# Antibody Fv design against a Prosthecobacter GreA/GreB family factor

Target, a GreA/GreB family transcription elongation factor from Prosthecobacter: MSKIHYYDRIRLRPLHTTESSEEDDLCIQIVYPQEADAVAGRISSEAPVGQAALHRKEGETITFNAQGQRMRMRIISIEKHGVTA

Starting Fv (heavy chain H: and light chain L:, each numbered sequentially): VH: QVQLVQSGAEVKKPGSSVKVSCKASGGYLFLQYISWVRQAPGQGLEWMGGILSFFGATNYAQKFQGRVTITADESTSTAYMELSSLRSEDTAVYYCARVKNYISRSSPFLVIIMKIWGQGTTVTVSS VL: QSALTQPASVSASPGQSITISCTGTSSDVGRIYAVSWYQQHPGKAPKLLIFDFSKRPSGVSHRFSGSKSGNTASLTISGLQAEDEADYYCASDQANSPIVFGTGTKVTVL

Here is the predicted structure of the unmutated complex.
Amino acid sequence: MSKIHYYDRIRLRPLHTTESSEEDDLCIQIVYPQEADAVAGRISSEAPVGQAALHRKEGETITFNAQGQRMRMRIISIEKHGVTA
Amino acid sequence: QVQLVQSGAEVKKPGSSVKVSCKASGGYLFLQYISWVRQAPGQGLEWMGGILSFFGATNYAQKFQGRVTITADESTSTAYMELSSLRSEDTAVYYCARVKNYISRSSPFLVIIMKIWGQGTTVTVSS
Amino acid sequence: QSALTQPASVSASPGQSITISCTGTSSDVGRIYAVSWYQQHPGKAPKLLIFDFSKRPSGVSHRFSGSKSGNTASLTISGLQAEDEADYYCASDQANSPIVFGTGTKVTVL
Repeated sequence: MSKIHYYDRIRLRPLHTTESSEEDDLCIQIVYPQEADAVAGRISSEAPVGQAALHRKEGETITFNAQGQRMRMRIISIEKHGVTA
Repeated sequence: QVQLVQSGAEVKKPGSSVKVSCKASGGYLFLQYISWVRQAPGQGLEWMGGILSFFGATNYAQKFQGRVTITADESTSTAYMELSSLRSEDTAVYYCARVKNYISRSSPFLVIIMKIWGQGTTVTVSS
Repeated sequence: QSALTQPASVSASPGQSITISCTGTSSDVGRIYAVSWYQQHPGKAPKLLIFDFSKRPSGVSHRFSGSKSGNTASLTISGLQAEDEADYYCASDQANSPIVFGTGTKVTVL
């Protein structure tokens, strides 16, 4: 699997409990800061989750702080930019 | 398992405001994307906006910009939707729903669906 | 604005199949991208039936299927049953909104 680059869409699984499930999964797209729109899931590469995920691979666990809370998430899947049906 | 329980029915006068609550249980509101949808009598569904506390972000449908405010209180696991300057056409059932986003090769966007819905709150605006 | 067009009503007898269309406009603003379908019984909240045109969440009957062609999505209900009598809404993301609902279709089981 290739590393996460800009405009890739990734699926993240929170690991806050042993009871984590795919129902808790959150999708994001990493973008340059000027393109950020957090509610649309477009996340600045300078935001904590963006910094933690950029260049990582599928299956890796990332750790970061979000809104004052320490988060751990596993990278479940990566949809590479420019790979469309 | 997330459940969403909404506040009770409201009767309001034109020009006033209403604030509807949506309490999440069985989940961690910080990570939940909560959306608001309304349905006027005999009419279809209409998306109003949503909140995701994880990103500190809200989004509003253009039609409701300036009249709707969506907030969340993490300590009580409760989201709120407040609609101001009420008119008779705001008479509707107001739903909260937990949004799940996903990746589709058919869309350049992150796509949303609403899997878990509150029971609805009837707001009647009459003089 | 960019509501998705559905037929107002469709009816059929038990055991038959029906198809409900959901069409965006041909403009860039009204283009559909990924379509979901919701069922709503009177007085109840909507229930998700189909997402991403054709995918069924767990617990949803295989009698519900979805497809697309061009700027039109379709929901098919096979083996129609009395409990399928409800309102059905499509929804899609569009360029200017993360979600837009269709006009709704009332299904009547004869």

All structures and binding outcomes described here came from computation, not from experiments.

Mutant 1. Changing H:asparagine 59 to methionine lowered predicted affinity. Both side chains lay against target Val39 from CDR-H2, so the contacts did not explain the drop.

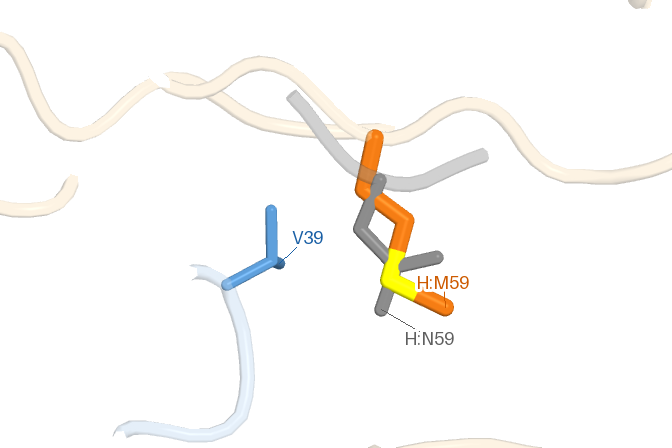
H:asparagine 59 (gray) to methionine (orange), with target Val39 (blue). Each close-up shows one of several predicted models, with close polar atoms joined by dashes; some don't hold up in repeat predictions, and the text doesn't count them.

Mutant 2. H:glycine 56 to arginine and H:threonine 58 to isoleucine, both in CDR-H2, came out behind in the prediction. H:Arg56 gained a hydrogen bond to target Gln67, but position 58 lost its faint contact with target Val39, and H:Phe55 left target Ala38. Neither edit could be blamed alone.

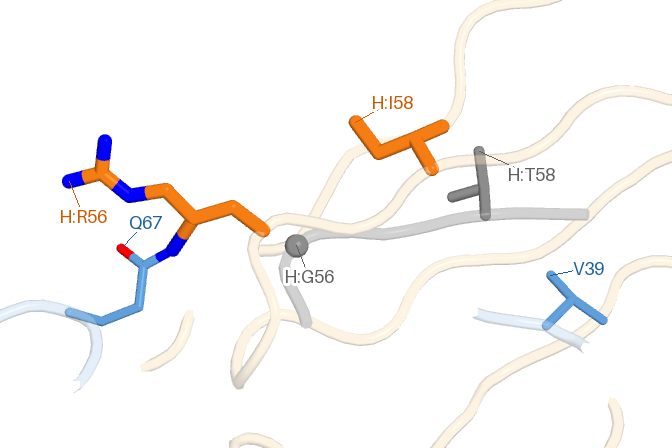
H:glycine 56 to arginine and H:threonine 58 to isoleucine, with target Val39 and Gln67.

Mutant 3. H:threonine 58 to tyrosine left predicted affinity about unchanged. Like threonine, the ring only grazed target Val39, suggesting that its extra bulk went unused.

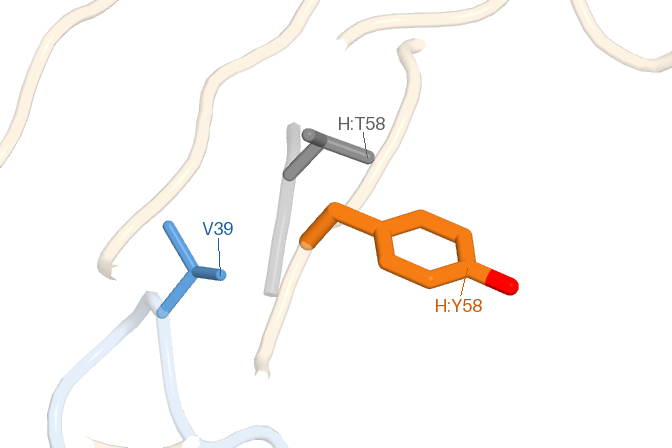
H:threonine 58 to tyrosine, with target Val39.

Mutant 4. With H:tyrosine 33 to phenylalanine and H:isoleucine 103 to leucine, predicted affinity was far lower. In the parent sequence, H:Tyr33 of CDR-H1 met target Val39, and H:Ile103 of CDR-H3 lay across target strand residues Arg9, Ile10, Cys27 and Glu79. The mutant could not be placed reliably, leaving it unclear why such conservative edits cost so much.

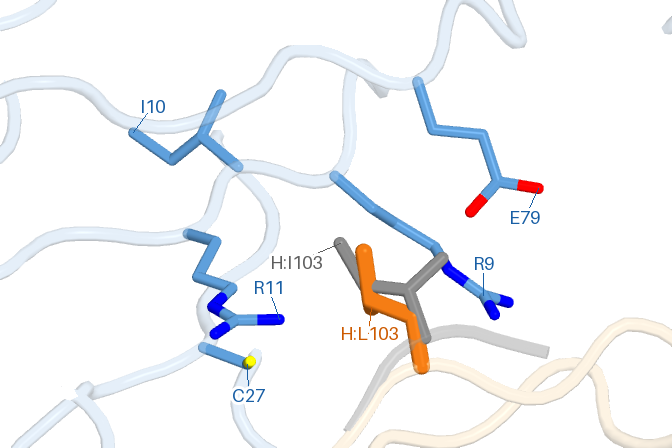
H:isoleucine 103 to leucine, with target Arg9, Ile10, Cys27 and Glu79.

Mutant 5. H:tyrosine 33 to tryptophan came out about level in the prediction. The larger ring kept the contact with target Val39, so either aromatic seemed able to cover this helical residue.

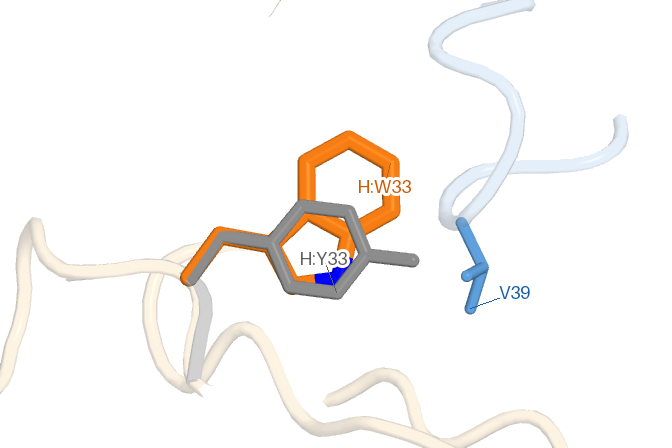
H:tyrosine 33 to tryptophan, with target Val39.

Mutant 6. Editing H:tyrosine 28 to methionine made little difference to predicted affinity. This CDR-H1 tyrosine had no stable target contact, and methionine only brushed target His16 and Gln69, consistent with a peripheral position.

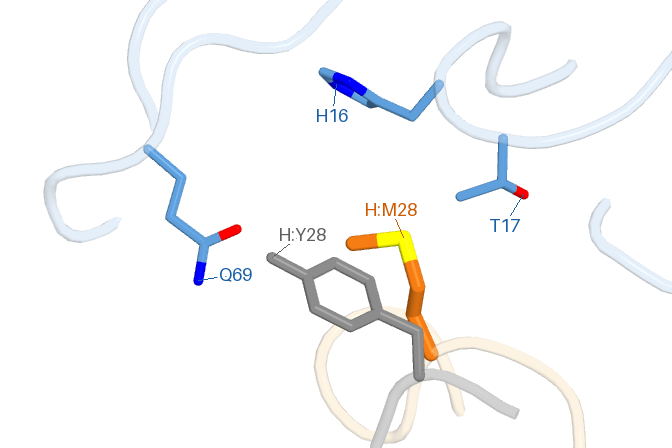
H:tyrosine 28 to methionine, with target His16, Thr17 and Gln69.

Mutant 7. H:leucine 110 to aspartate came out far behind in the prediction. The CDR-H3 leucine had nestled against target Arg9, Cys27, Ile28 and Gly41, whereas the mutant gave no trustworthy model of the complex. Burying a short, charged side chain there was probably too costly, even near an arginine.

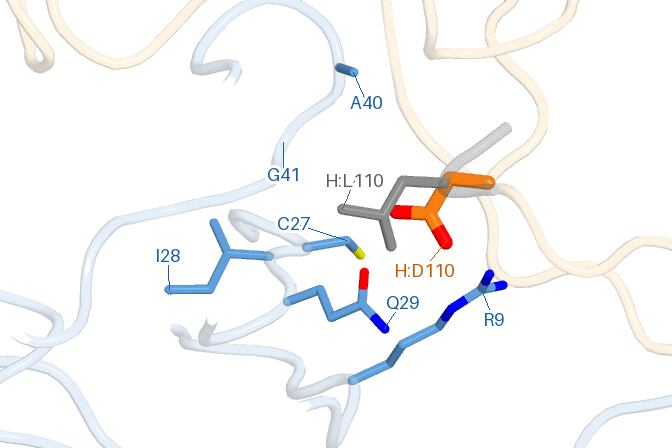
H:leucine 110 to aspartate, with target Arg9, Cys27, Ile28 and Gly41.

Mutant 8. H:tyrosine 33 to leucine, paired with H:isoleucine 103 to tyrosine, gave lower predicted affinity. Position 33 switched from target Val39 to Leu26, while H:Tyr103 kept target Arg9 and Cys27 but lost Ile10 and Glu79. H:Phe30, H:Phe55 and H:Arg105 also lost packing, suggesting a poorer fit from either or both edits.

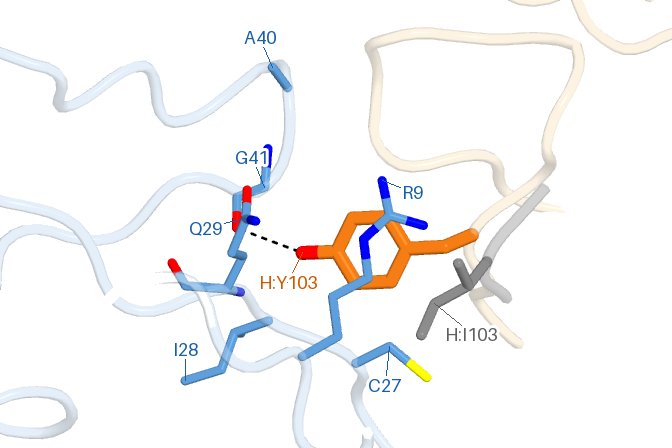
H:isoleucine 103 to tyrosine near target Arg9 and Cys27, with the old binder laid onto the new pose.

Mutant 9. After H:leucine 31 to glutamate and H:proline 108 to arginine, predicted affinity was much lower. H:Leu31 had rested on target Pro14, and H:Pro108 had skimmed target Arg9. No dependable binding mode emerged, so a charged CDR-H1 contact and a loosened CDR-H3 remained only possible explanations.

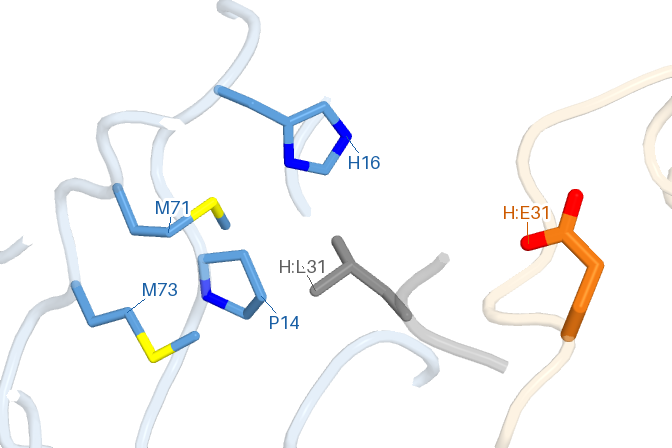
H:leucine 31 to glutamate near target Pro14, His16, Met71 and Met73, with the mutant laid onto the earlier pose.

Mutant 10. H:isoleucine 103 to glutamate and H:leucine 110 to tryptophan together came out behind in the prediction. H:Trp110 packed against the target strands and hydrogen-bonded to the backbone of target Ile28, but H:Glu103 sat close to target Glu79 and lost the isoleucine's other contacts. Charge repulsion may have outweighed the gains, although the edits were not separated.

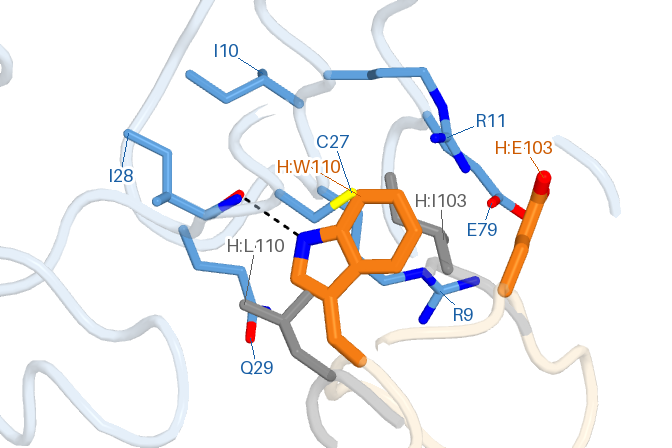
H:isoleucine 103 to glutamate and H:leucine 110 to tryptophan, with target Arg9, Cys27, Ile28 and Glu79.

Mutant 11. For H:serine 104 to tryptophan, predicted affinity was lower. A hydrogen bond from the CDR-H3 backbone to target Arg9 gave way to packing on target Arg9 and Cys27. The binder shifted, perhaps to accommodate the ring, and H:Tyr33, H:Phe54 and H:Lys100 lost target Val39, Met71 and Glu22, respectively.

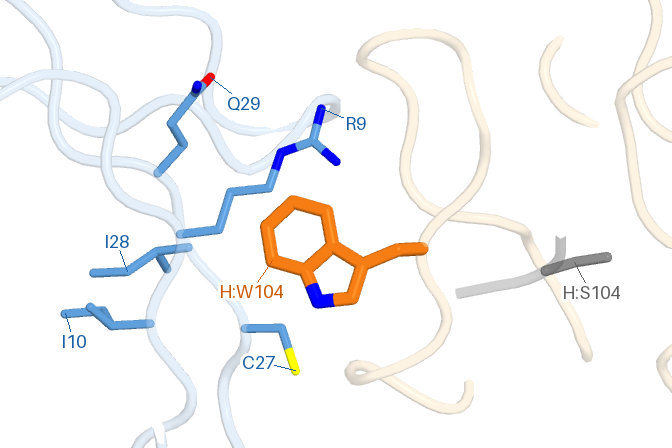
H:serine 104 to tryptophan near target Arg9 and Cys27, with the old binder laid onto the new pose.

Mutant 12. H:tyrosine 102 to phenylalanine with H:proline 108 to leucine fell behind in the prediction. Their light contacts with target Cys27 and Arg9 disappeared, the binder moved, and H:Arg105 stopped packing against target Glu79. One or both original residues may have helped shape CDR-H3.

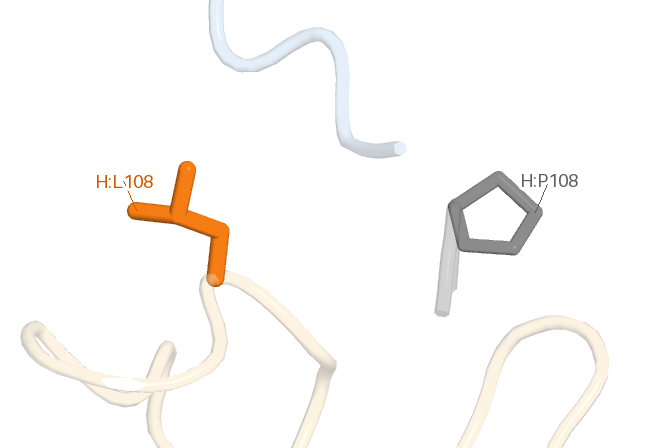
H:proline 108 to leucine, with the old binder laid onto the new pose and no target residue near enough to draw.

Mutant 13. H:glycine 56 to threonine and H:arginine 105 to lysine roughly tied with the parent sequence in the prediction. H:Thr56 added a hydrogen bond to target Gln67, while H:Lys105 lost the salt bridge to target Glu79. The effects may have cancelled, or both may have been small.

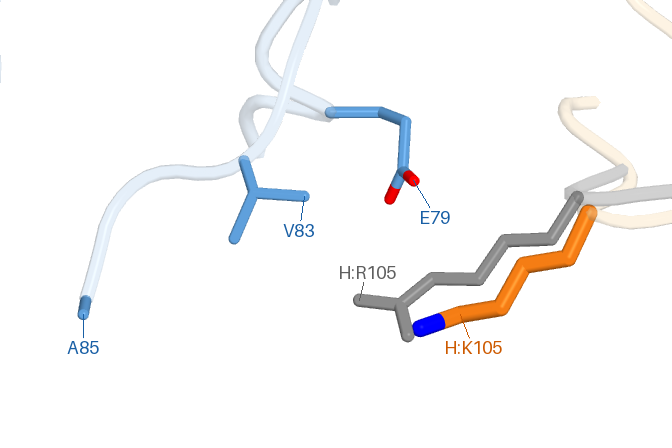
H:arginine 105 to lysine, with target Glu79, Val83 and Ala85.

Mutant 14. With H:lysine 115 to asparagine, predicted affinity held about steady. The salt bridge from CDR-H3 to target Glu23 vanished without replacement, suggesting that it had contributed little, as is common for pairs exposed to water.

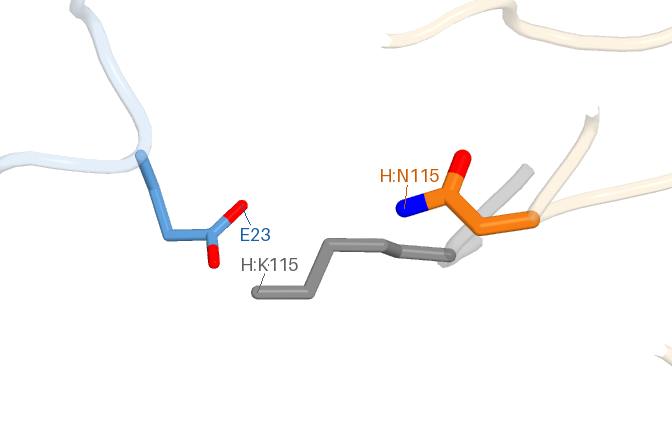
H:lysine 115 to asparagine, with target Glu23.

Mutant 15. H:asparagine 101 to histidine came out ahead in the prediction, and this mutant became the parent sequence. In CDR-H3, the asparagine had hydrogen-bonded to the backbone of target Cys27. Histidine instead bonded to the backbones of target Val39 and Gly41 and packed against target Ala40 and Gly41. H:Tyr33 gained target Ala38, framework H:Trp47 reached target Val39, and H:Phe55 traded target Leu26 and Ala38 for Val49. H:Arg98 lost its bond to the backbone of target Glu23. A ring able both to pack and to hydrogen-bond apparently suited this junction of helix and strand, where small target residues left the backbone accessible.

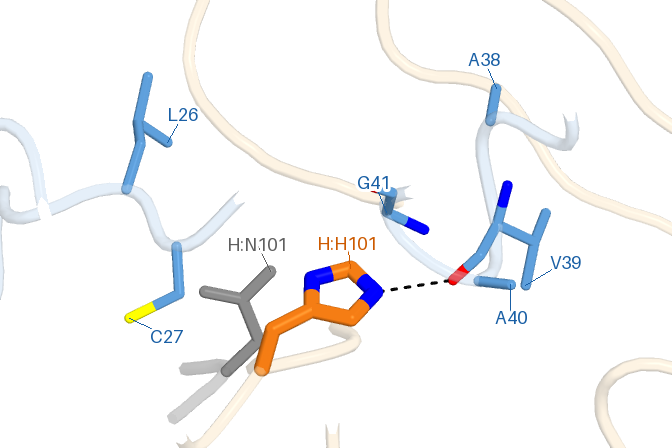
H:asparagine 101 to histidine, with target Cys27, Val39, Ala40 and Gly41.

Mutant 16. H:glycine 50 to tyrosine gave lower predicted affinity than the new parent sequence. The CDR-H2 tyrosine pressed on target Val39, which glycine had scarcely reached. However, H:Trp47 lost that valine, H:Asn59 lost a hydrogen bond to target Asp37, and H:Leu110 left target Gln29. The ring probably crowded an already occupied patch.

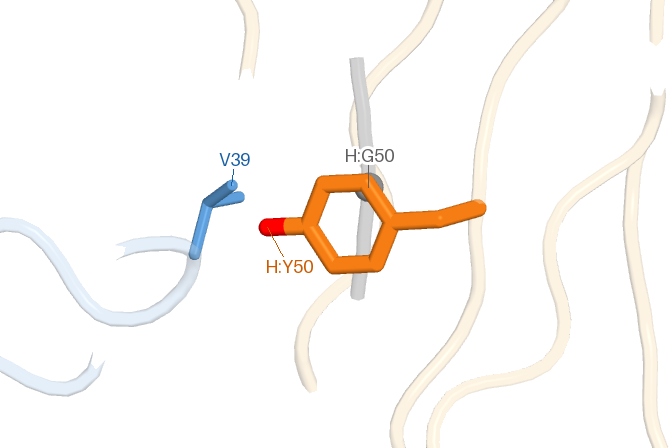
H:glycine 50 to tyrosine, with target Val39.

Mutant 17. H:proline 108 to valine and H:leucine 110 to alanine came out far behind in the prediction. The backbone hydrogen bond at position 108 moved from target Gln29 to Arg9. H:Ala110 only grazed target Ala40, giving up the leucine's broad contact with the strands. Lost packing would fit mutant 7 too, though the proline edit may have contributed.

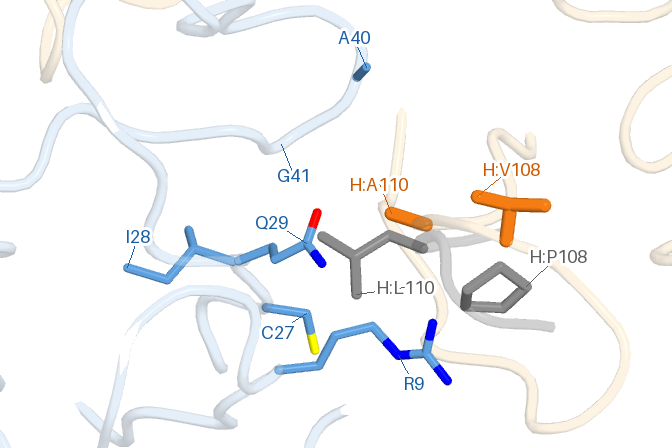
H:proline 108 to valine and H:leucine 110 to alanine, with target Arg9, Cys27, Gln29 and Ala40.

Mutant 18. With H:tyrosine 28 to isoleucine and H:phenylalanine 54 to isoleucine, predicted affinity was higher, and both edits were kept. Position 28 still had no lasting target contact. In CDR-H2, H:Ile54 retained target Leu26, Phe64 and Met71 but released Ala66 and Met73. H:Arg98 gained a salt bridge to target Glu23 and a hydrogen bond to its backbone, while L:Asp93 lost a salt bridge to target Arg42 and L:Pro98 left target Asp37 and Ala40. A smaller side chain may have let the heavy chain settle differently, but the contacts neither clearly explained the gain nor assigned it to one edit.

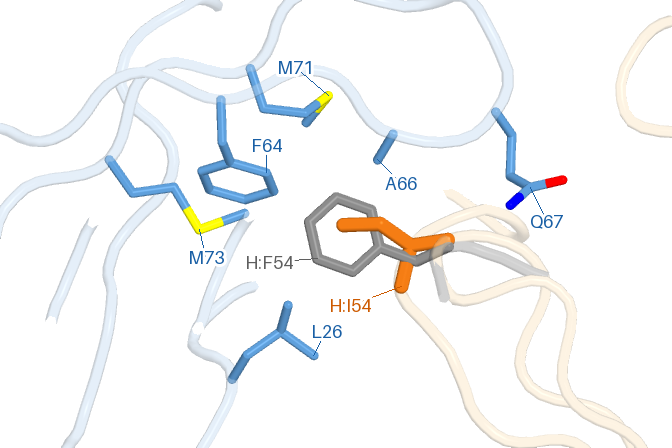
H:phenylalanine 54 to isoleucine, with target Leu26, Phe64, Ala66, Met71 and Met73.

Mutant 18 was the best design overall and came out far ahead of the start in the prediction, with a confidently modelled interface. It carried H:tyrosine 28 to isoleucine, H:phenylalanine 54 to isoleucine and H:asparagine 101 to histidine.

Final sequence: VH: QVQLVQSGAEVKKPGSSVKVSCKASGGILFLQYISWVRQAPGQGLEWMGGILSIFGATNYAQKFQGRVTITADESTSTAYMELSSLRSEDTAVYYCARVKHYISRSSPFLVIIMKIWGQGTTVTVSS VL: QSALTQPASVSASPGQSITISCTGTSSDVGRIYAVSWYQQHPGKAPKLLIFDFSKRPSGVSHRFSGSKSGNTASLTISGLQAEDEADYYCASDQANSPIVFGTGTKVTVL

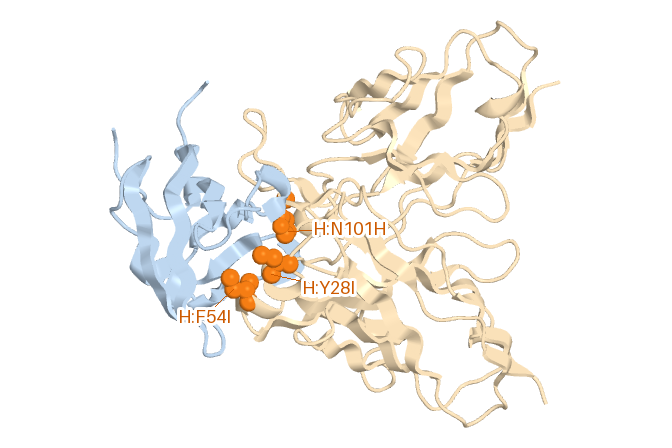
The final complex, with the target pale blue, the binder pale orange and side chains that differ from the start as orange spheres.

The predictions favored an interface led by the heavy chain, with hydrophobic CDR-H3 side chains on the target strands around Arg9 and Cys27. No mutant replacing H:Ile103 or H:Leu110 matched its parent sequence, although most included a second edit. Around target Val39 to Gly41, the models preferred the hydrogen-bonding ring of H:His101, supported by aromatic H:Tyr33 and H:Trp47 and by L:Ile99. Nonpolar H:Phe30, H:Ile54 and H:Phe55 covered target surfaces including Leu26, Ile43, Phe64 and Met71, while H:Arg98 and H:Arg105 paired with target Glu23 and Glu79. H:Tyr28 and H:Lys115 were replaceable.

The predictions most directly disfavored aspartate in place of H:Leu110, methionine in place of H:Asn59, and large rings in place of H:Gly50 or H:Ser104. Paired edits also argued, less firmly, against placing an acid beside target Glu79, shrinking H:Leu110 or replacing H:Pro108.